Minibinder variants against an archaeal HD/PDEase domain protein

The target is an HD/PDEase domain-containing protein from unclassified Candidatus Bathyarchaeota.

Target sequence: METLTPLVETIKDSELRRMVQELLTDPPGGLPQPALPLGTCPAGAYQHHSYLGGLVQHTLSVHRIAMTLCDIVEELYGGEVDRDLVKAGAIIHDVMKTYCYEPNGGGGFQTSEYGGMVDHLTLLVAEMHRRGYPTGLIHVVAGHHGDVGPTKPKTLEALVVSVADQADSDLNGKLLRAAEYLLRRSGEQRPQIGSALDALRVVAAKSREGWPGVQRLTES

Starting binder sequence: GIEEVKELLEELPGLSQEIVDEIFSEIKEMYEELGKESDVDKLFILVNKYLRKAKKLLYGKLSGYTEDNIDKVIEKVMQIFDDRFFDVYYDN

Here is the predicted structure of the unmutated complex.
């Protein structure tokens, strides 16, 4: 399982780094252990990164895309961006999903009883407010769903994280849907894609070998 | 198929049948338009357009529900719309 610790260590502002580390390690007040460990949690039940370890993978991808967008802003646009704030927001934006998902007993994931009552974003914003975190960081998190979220990004840092989140979610989500479609057409009734690499292998088999390639994968 | 979208909406606690029917009617109309298009390039554009429109509709109309409660409906819509594109893309 990959860890987020190396990313947290790159945050230069010591107070911000402390806040991020605390949020990753300390449970919200009044809640027990998370329903899933961070390293095993998916980023969702279906739309993207819906597999074991998907949350950390998604977080790493969003962080990398966001840092690339910061490079573009500074190097190509000639602007300024608070990189520490972008890093912090990217690292924590989905962390409360660990309370919102649970195994479904069939090798996949489903919304936990708590997650059916409280959105991961609502839990995160409430906890950040309770801890007295700066409004700028709260806004990055609150705005990261962009046009479909409760808050539109109103800062450059929030916009960067929102765009990065959408890019990784779209890429992975379309990959999973294509792989699932191909396996279903080849006879798997309820295909389960266990990783991004598994999805890539299905799509590549279709591209290189046509339907026989996909069928070979279902025969394993 | 498409009727599963309506069934999933009806499972949401406290959602009126009037709102269920309104949401389903809009999604069904989008799905029917997808069925009329056979050009893979035009269909790619239209599916992506309608997926965004459907998500905006669902989050807007179901704002009192958690994202995860809405996700089951979104999952079915995504599968149905994407499958229409994949049917054309992988068999053309």
């Amino acid at each position: 399982m990959e860890t987020l610790t190396p990313l947290v260590e790159t945050i230069k502002d010591s107070e911000l780094r402390r806040m991020v580390q605390e949020l990753l390690t300390d449970p919200p007040g009044g809640l027990p252990q998370p329903a899933l460990p961070l390293g095993t949690c998916p980023a969702g039940a279906y739309q993207h990164h819906s597999y074991l370890g998907g949350l950390v993978q998604h977080t790493l991808s969003v962080h990398r895309i966001a840092m690339t967008l910061c490079d573009i802003v500074e190097e190509l646009y000639g602007g300024e961006v608070d990189r520490d704030l972008v890093k912090a927001g990217a690292i924590i934006h989905d962390v409360m999903k660990t309370y919102c998902y649970e195994p479904n007993g069939g090798g996949g994931f489903q919304t936990s009883e708590y997650g059916g009552m409280v959105d991961h974003l609502t839990l995160l914003v409430a906890e950040m407010h309770r801890r007295g975190y700066p409004t700028g960081l709260i806004h990055v998190v609150a705005g990261h769903h962009g046009d479909v979220g409760p808050t539109k990004p109103k800062t450059l840092e929030a916009l960067v994280v929102s765009v990065a989140d959408q890019a990784d979610s779209d890429l992975n989500g379309k990959l999973l849907r294509a792989a699932e479609y191909l396996l279903r057409r080849s006879g798997e009734q309820r295909p389960q894609i266990g990783s991004a690499l598994d999805a890539l292998r299905v799509v590549a088999a279709k591209s290189r070998e046509g339907w026989p390639g996909v069928q070979r994968l279902t025969e394993s | 198929g498409i009727e599963e979208v309506k069934e999933l909406l009806e499972e949401l606690p406290g959602l009126s049948q009037e709102i269920v029917d309104e949401i389903f009617s809009e999604i069904k109309e989008m799905y029917e338009e997808l069925g009329k298009e056979s050009d893979v390039d035009k269909l790619f554009i239209l599916v992506n357009k309608y997926l965004r429109k459907a998500k905006k509709l669902l989050y807007g109309k179901l704002s009192g529900y958690t994202e995860d409660n809405i996700d089951k409906v979104i999952e079915k819509v995504m599968q149905i719309f994407d499958d229409r594109f994949f049917d054309v893309y992988y068999d053309n």

Every structure and change in binding described here is a computational prediction, not an experimental observation.

1. In the binder's fourth helix, E75 rests against target Y46, and D82 grazes target R177. How would you rate E75→D/D82→K for affinity: positive, negative or null? Prediction: Strongly negative, most likely. No reliable bound arrangement emerges. Lysine may be repelled by R177, and aspartate may fall short of Y46, but the two effects cannot be separated. The starting binder remains the parent sequence.

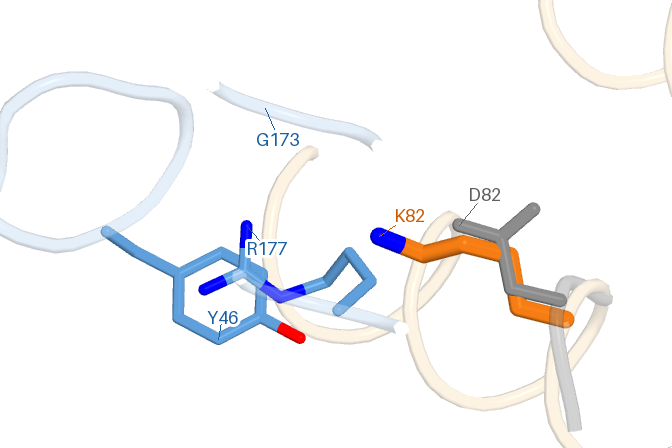
D82→K overlaid on the parent's pose near target Y46, G173 and R177, with the old side chain gray, the new one orange and target residues blue. Each close-up shows one of several predicted models, with close polar atoms joined by dashes; the text follows the consensus of the predictions, so the two can differ.

2. Binder I74, in the same helix, lies against target Q47. Is the I74→L variant worse at binding than the parent sequence? Prediction: No, it is better. Leucine only brushes Q47, but binder K55 now meets target V148, while target R177 gains a contact with binder M78 and a salt bridge with binder D82. The altered branching may let the binder settle more snugly. This variant becomes the parent sequence.

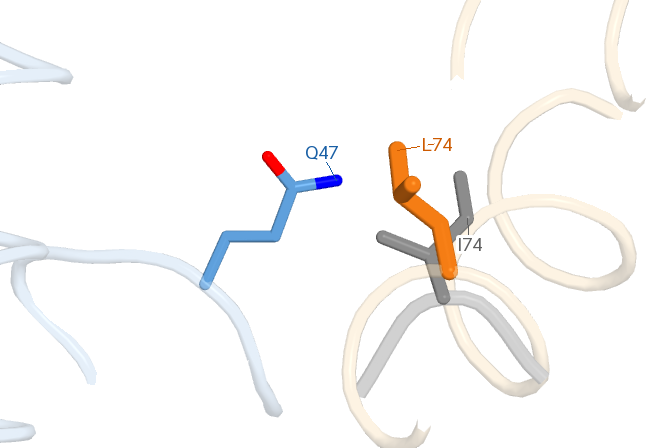
I74→L beside target Q47.

3. Binder loop residue T66 hydrogen-bonds to the backbone of target G116 and touches M117, V118 and D119. What does T66→N do to binding? Prediction: It leaves binding about unchanged. Asparagine bonds to the backbone of target G115 instead, and binder E67 loses its hydrogen bonds to target D119 and H145. The new bond may compensate, or the old ones may matter little. The parent keeps T66.

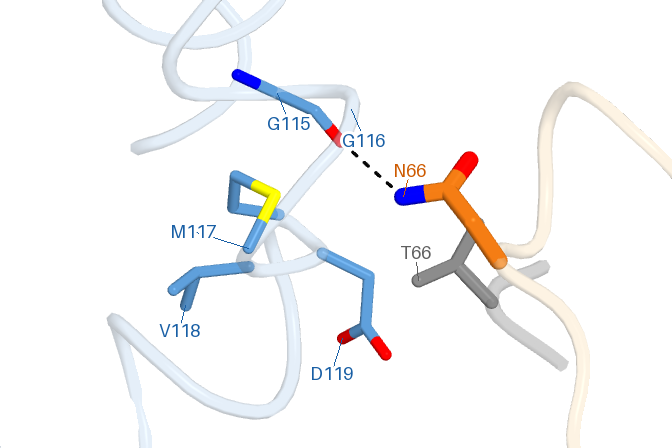
T66→N along target residues G115 to D119.

4. Binder K72, in the fourth helix, leans on target Y46. True or false: would K72→I cost the binder some of its binding? Prediction: False; binding is retained. Isoleucine also touches Y46, suggesting that the ring needs only a hydrocarbon surface here, which either side chain supplies. The mutation is not carried forward.

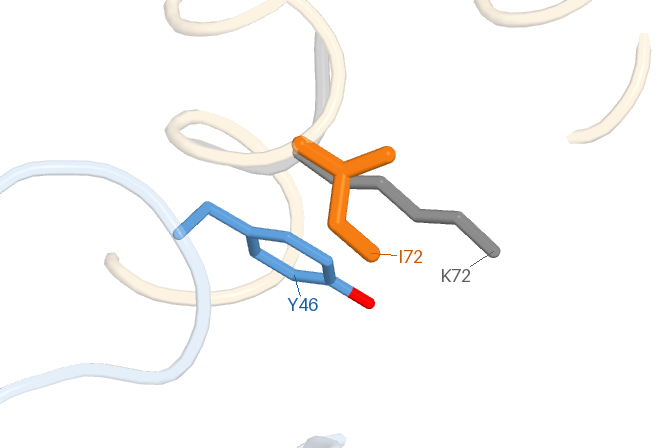
K72→I next to target Y46.

5. At the end of the binder's fourth helix, Y90 nestles against target Y181, L182 and K206, while N92 in the binder's tail has no steady partner. Does Y90→I/N92→D weaken or strengthen the association? Prediction: It weakens it greatly. The variant finds no dependable placement. Losing the broad aromatic ring is a plausible cause, though the added negative charge could contribute. The parent stands.

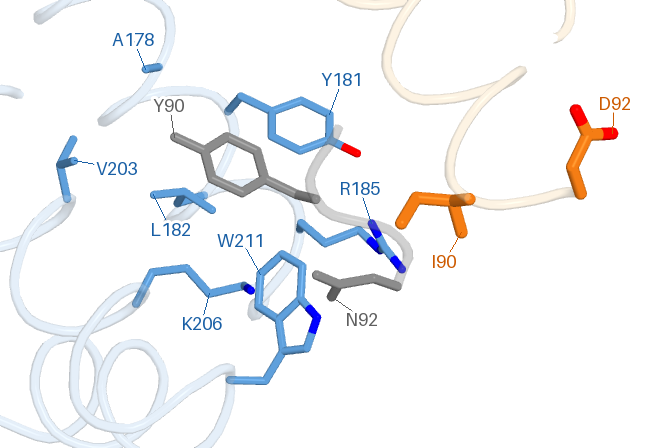
Y90→I/N92→D overlaid on the parent's pose near target Y181, L182, K206 and W211.

6. In the fourth helix, binder D68 hydrogen-bonds to target Y101 and touches T111, while binder D83 touches target Y181 and forms a salt bridge with R184. Should we expect D68→L/D83→Y to keep, gain or lose binding? Prediction: Likely to keep it. Leucine contacts target C100, Y101 and T111, and tyrosine lies against Y181 and R184, hydrogen-bonding to the latter. Added packing may offset the lost polar interactions. Neither mutation is kept.

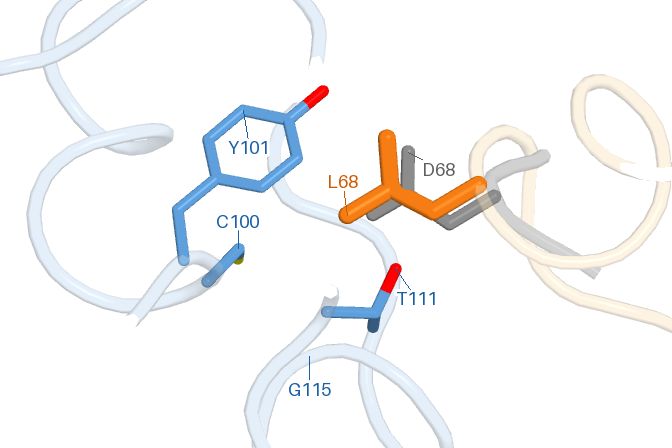
D68→L among target C100, Y101 and T111.

7. Binder Y59, in the third helix, sits against target V148. Would you rate Y59→V as positive, negative or null for affinity? Prediction: Very negative, most likely. No convincing complex forms, perhaps because valine is too short to cover V148 as the ring does. Y59 stays.

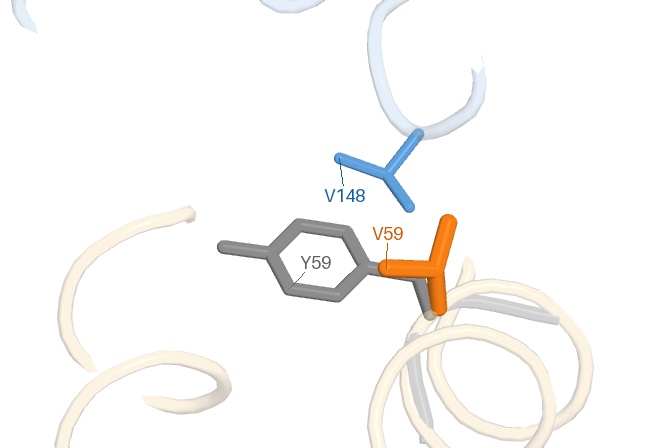
Y59→V overlaid on the parent's pose beside target V148.

8. Midway along the fourth helix, binder M78 contacts target Q47 and R177. Is the M78→L variant worse at binding than the parent sequence? Prediction: Yes, it is far worse. Leucine touches target Y46 instead, binder K72 leaves Y46, and binder D82 loses its contact with target K174 and its salt bridge with R177. A branched, wholly nonpolar side chain may fit poorly between polar partners that flexible methionine can accommodate. The parent is unchanged.

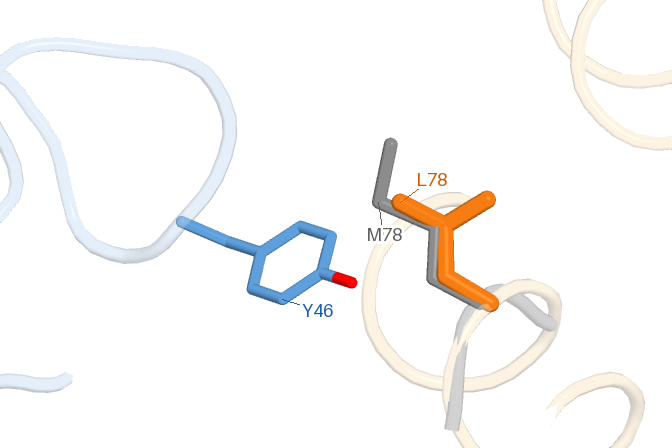
M78→L near target Y46, with the parent overlaid on the variant's pose.

9. Binder D68 contacts target Y101 and T111, and binder F86, further along the same helix, lies against target R177, A178 and Y181. What does D68→Q/F86→Y do to binding? Prediction: It leaves binding much the same. Glutamine keeps both neighbors, adds target C100 and hydrogen-bonds to the target backbone at G115 and V118. Tyrosine preserves the ring contacts and bonds to the target backbone at K174 and A178. However, binder D82 loses its salt bridge with K174, and the new bonds may merely repay that loss and the cost of shedding water. Neither mutation is adopted.

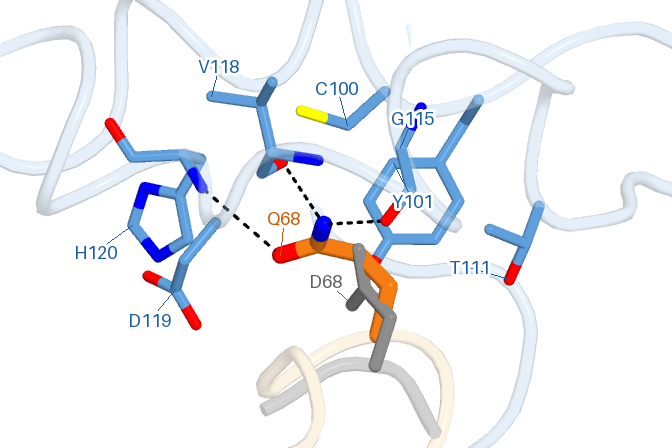
D68→Q with target C100, Y101, T111, G115 and V118.

10. Binder D68 hydrogen-bonds to target Y101, and binder M78 touches target Q47 and R177. True or false: would D68→E/M78→Q cost some binding? Prediction: False; binding is retained. Glutamate stays against target Y101 and T111 without the hydrogen bond, while glutamine bonds to both Q47 and R177. Binder D71 switches to a backbone hydrogen bond with Q47, and binder D82 parts from target K174. Gains and losses appear to balance, and the parent stays as it is.

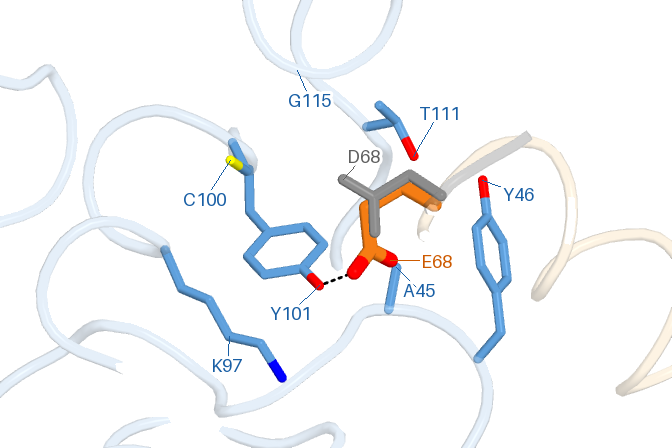
D68→E near target K97, C100, Y101 and T111.

11. Binder K55, in the third helix, touches target V148, and binder T66 lies along target G116 to D119. Does K55→W/T66→Q weaken or strengthen the association? Prediction: It weakens it. Tryptophan still meets V148, but glutamine touches only G116. Binder R52 gains a salt bridge with target D147, while binder E67 loses its bonds to target D119 and H145. Those bonds also vanish in variant 3 without a predicted penalty, so the bulk of tryptophan or the fit of glutamine is the likelier cause. Both mutations are dropped.

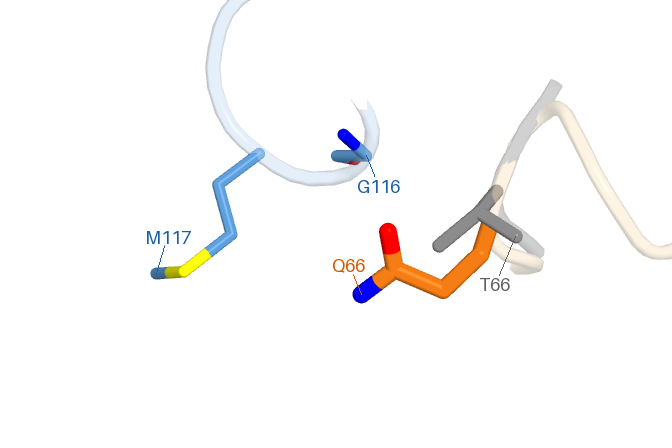
T66→Q near target G116 and M117, with the parent overlaid on the variant's pose.

12. Consider again binder Y59, which rests on target V148. Is the Y59→I variant expected to keep, gain or lose binding? Prediction: Likely to lose a great deal. As with valine, the binder cannot be placed with confidence. Hydrophobicity alone seems insufficient, and tyrosine's reach or flat shape probably matters. The parent retains Y59.

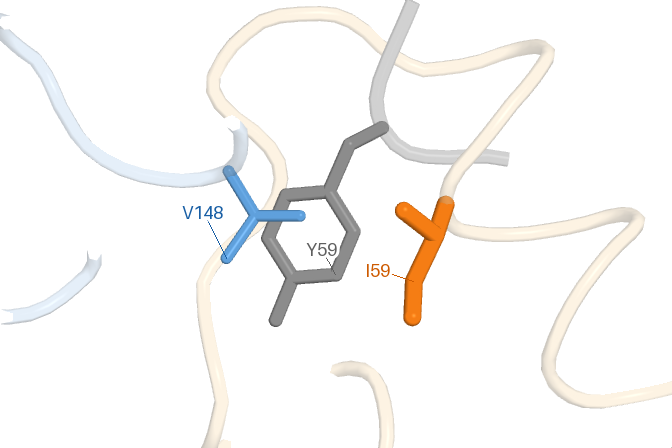
Y59→I overlaid on the parent's pose beside target V148.

13. In the fourth helix, binder D71 hydrogen-bonds to target Q47, and binder Y90 contacts target Y181, L182 and K206. Is D71→T/Y90→L positive, negative or null for affinity? Prediction: Strongly negative, most likely. Threonine touches Q47 without the bond, and leucine keeps Y181 but trades L182 and K206 for target W211. Binder T66, D82 and F86 lose contacts with target M117, K174 and R177, respectively, although binder E75 gains a salt bridge with R177. Alongside variant 5, this suggests that the tyrosine matters, but neither variant isolates it. The parent is retained.

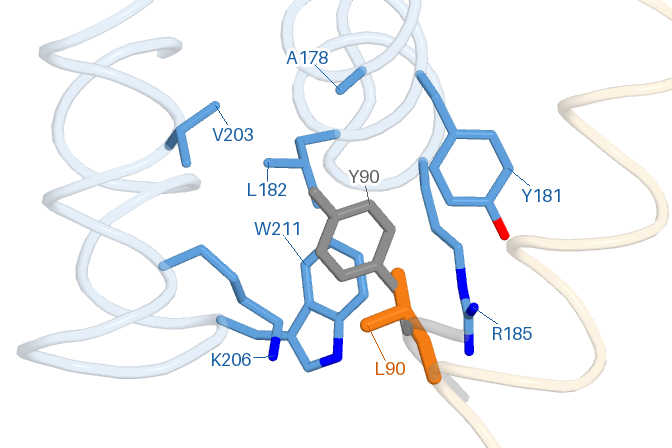
Y90→L among target Y181, L182, K206 and W211.

14. Binder E75 rests against target Y46, and binder M78 against target Q47 and R177. Is the E75→G/M78→N variant worse at binding than the parent sequence? Prediction: No, it is better. Glycine only skims Y46 and Q47, while asparagine hydrogen-bonds to Q47 and still touches R177. Binder L74, Q79 and D87 gain contacts with target Q47, R184 and Y181, respectively. Smaller side chains may let the helix sit closer, with the amide suiting its polar neighbors, though neither mutation can take the credit alone. Both enter the parent sequence.

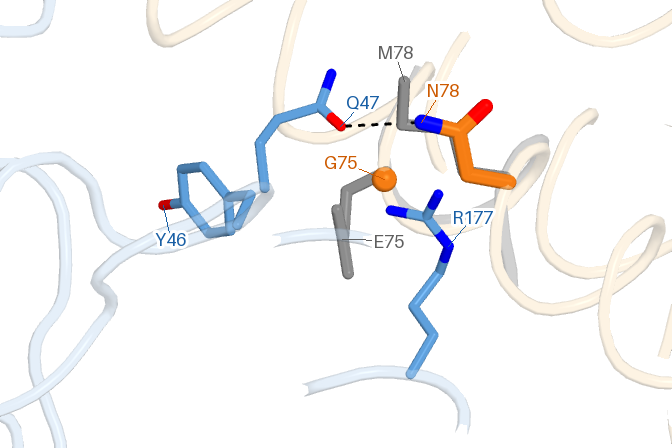
E75→G/M78→N with target Y46, Q47 and R177.

15. Binder Y90 still lies against target Y181, L182 and K206, and binder N92 just reaches target W211. What does Y90→H/N92→Y do to binding? Prediction: It impairs binding. Histidine keeps the same neighbors and adds a hydrogen bond to K206, the new tyrosine finds no steady partner, and binder D82 loses packing with target K174. These contacts do not clearly explain the decline, though a smaller, more polar ring may cover the patch less well. Neither mutation is kept.

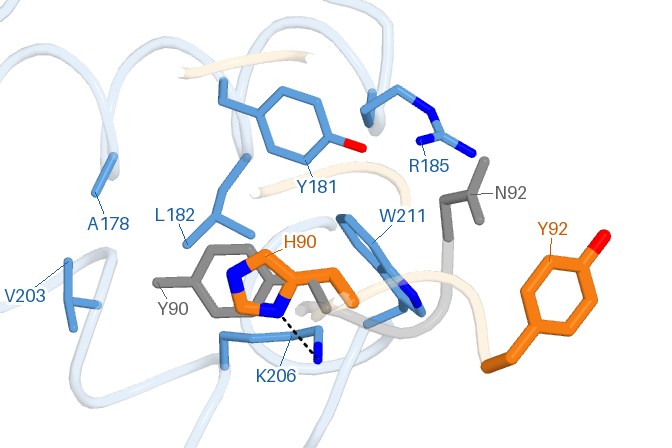
Y90→H/N92→Y near target Y181, L182, K206 and W211.

The best design overall is variant 14, which carries I74→L/E75→G/M78→N and is predicted to bind far better than the starting binder.

Final binder sequence: GIEEVKELLEELPGLSQEIVDEIFSEIKEMYEELGKESDVDKLFILVNKYLRKAKKLLYGKLSGYTEDNIDKVLGKVNQIFDDRFFDVYYDN

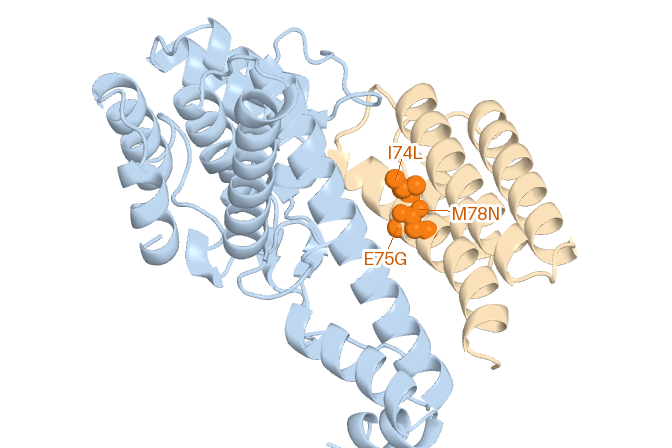
The final complex, with the target pale blue, the binder pale orange and I74→L/E75→G/M78→N marked by orange spheres.

What, then, does this target want from a binder? The predictions favor an interface carried mainly by the fourth helix, with aromatic support: binder F86 and Y90 around target Y181, and binder Y59, from the third helix, on target V148. The favored design also sets the binder's acidic D82, D83 and D87 against the target's basic K174, R177, R184 and R185. Near target Y46 and Q47, the predictions prefer leucine at binder position 74, and glycine at 75 paired with asparagine at 78. Binder position 68 appears to accept polar or nonpolar side chains, while 66 tolerates asparagine, 72 isoleucine, and 83 and 86 tyrosine in the pairs tried.

The predictions argue most directly against branched aliphatic residues at binder position 59 and leucine at 78. On the less certain evidence of paired mutations, they also disfavor replacing binder Y90, placing lysine at 82, and combining tryptophan at 55 with glutamine at 66.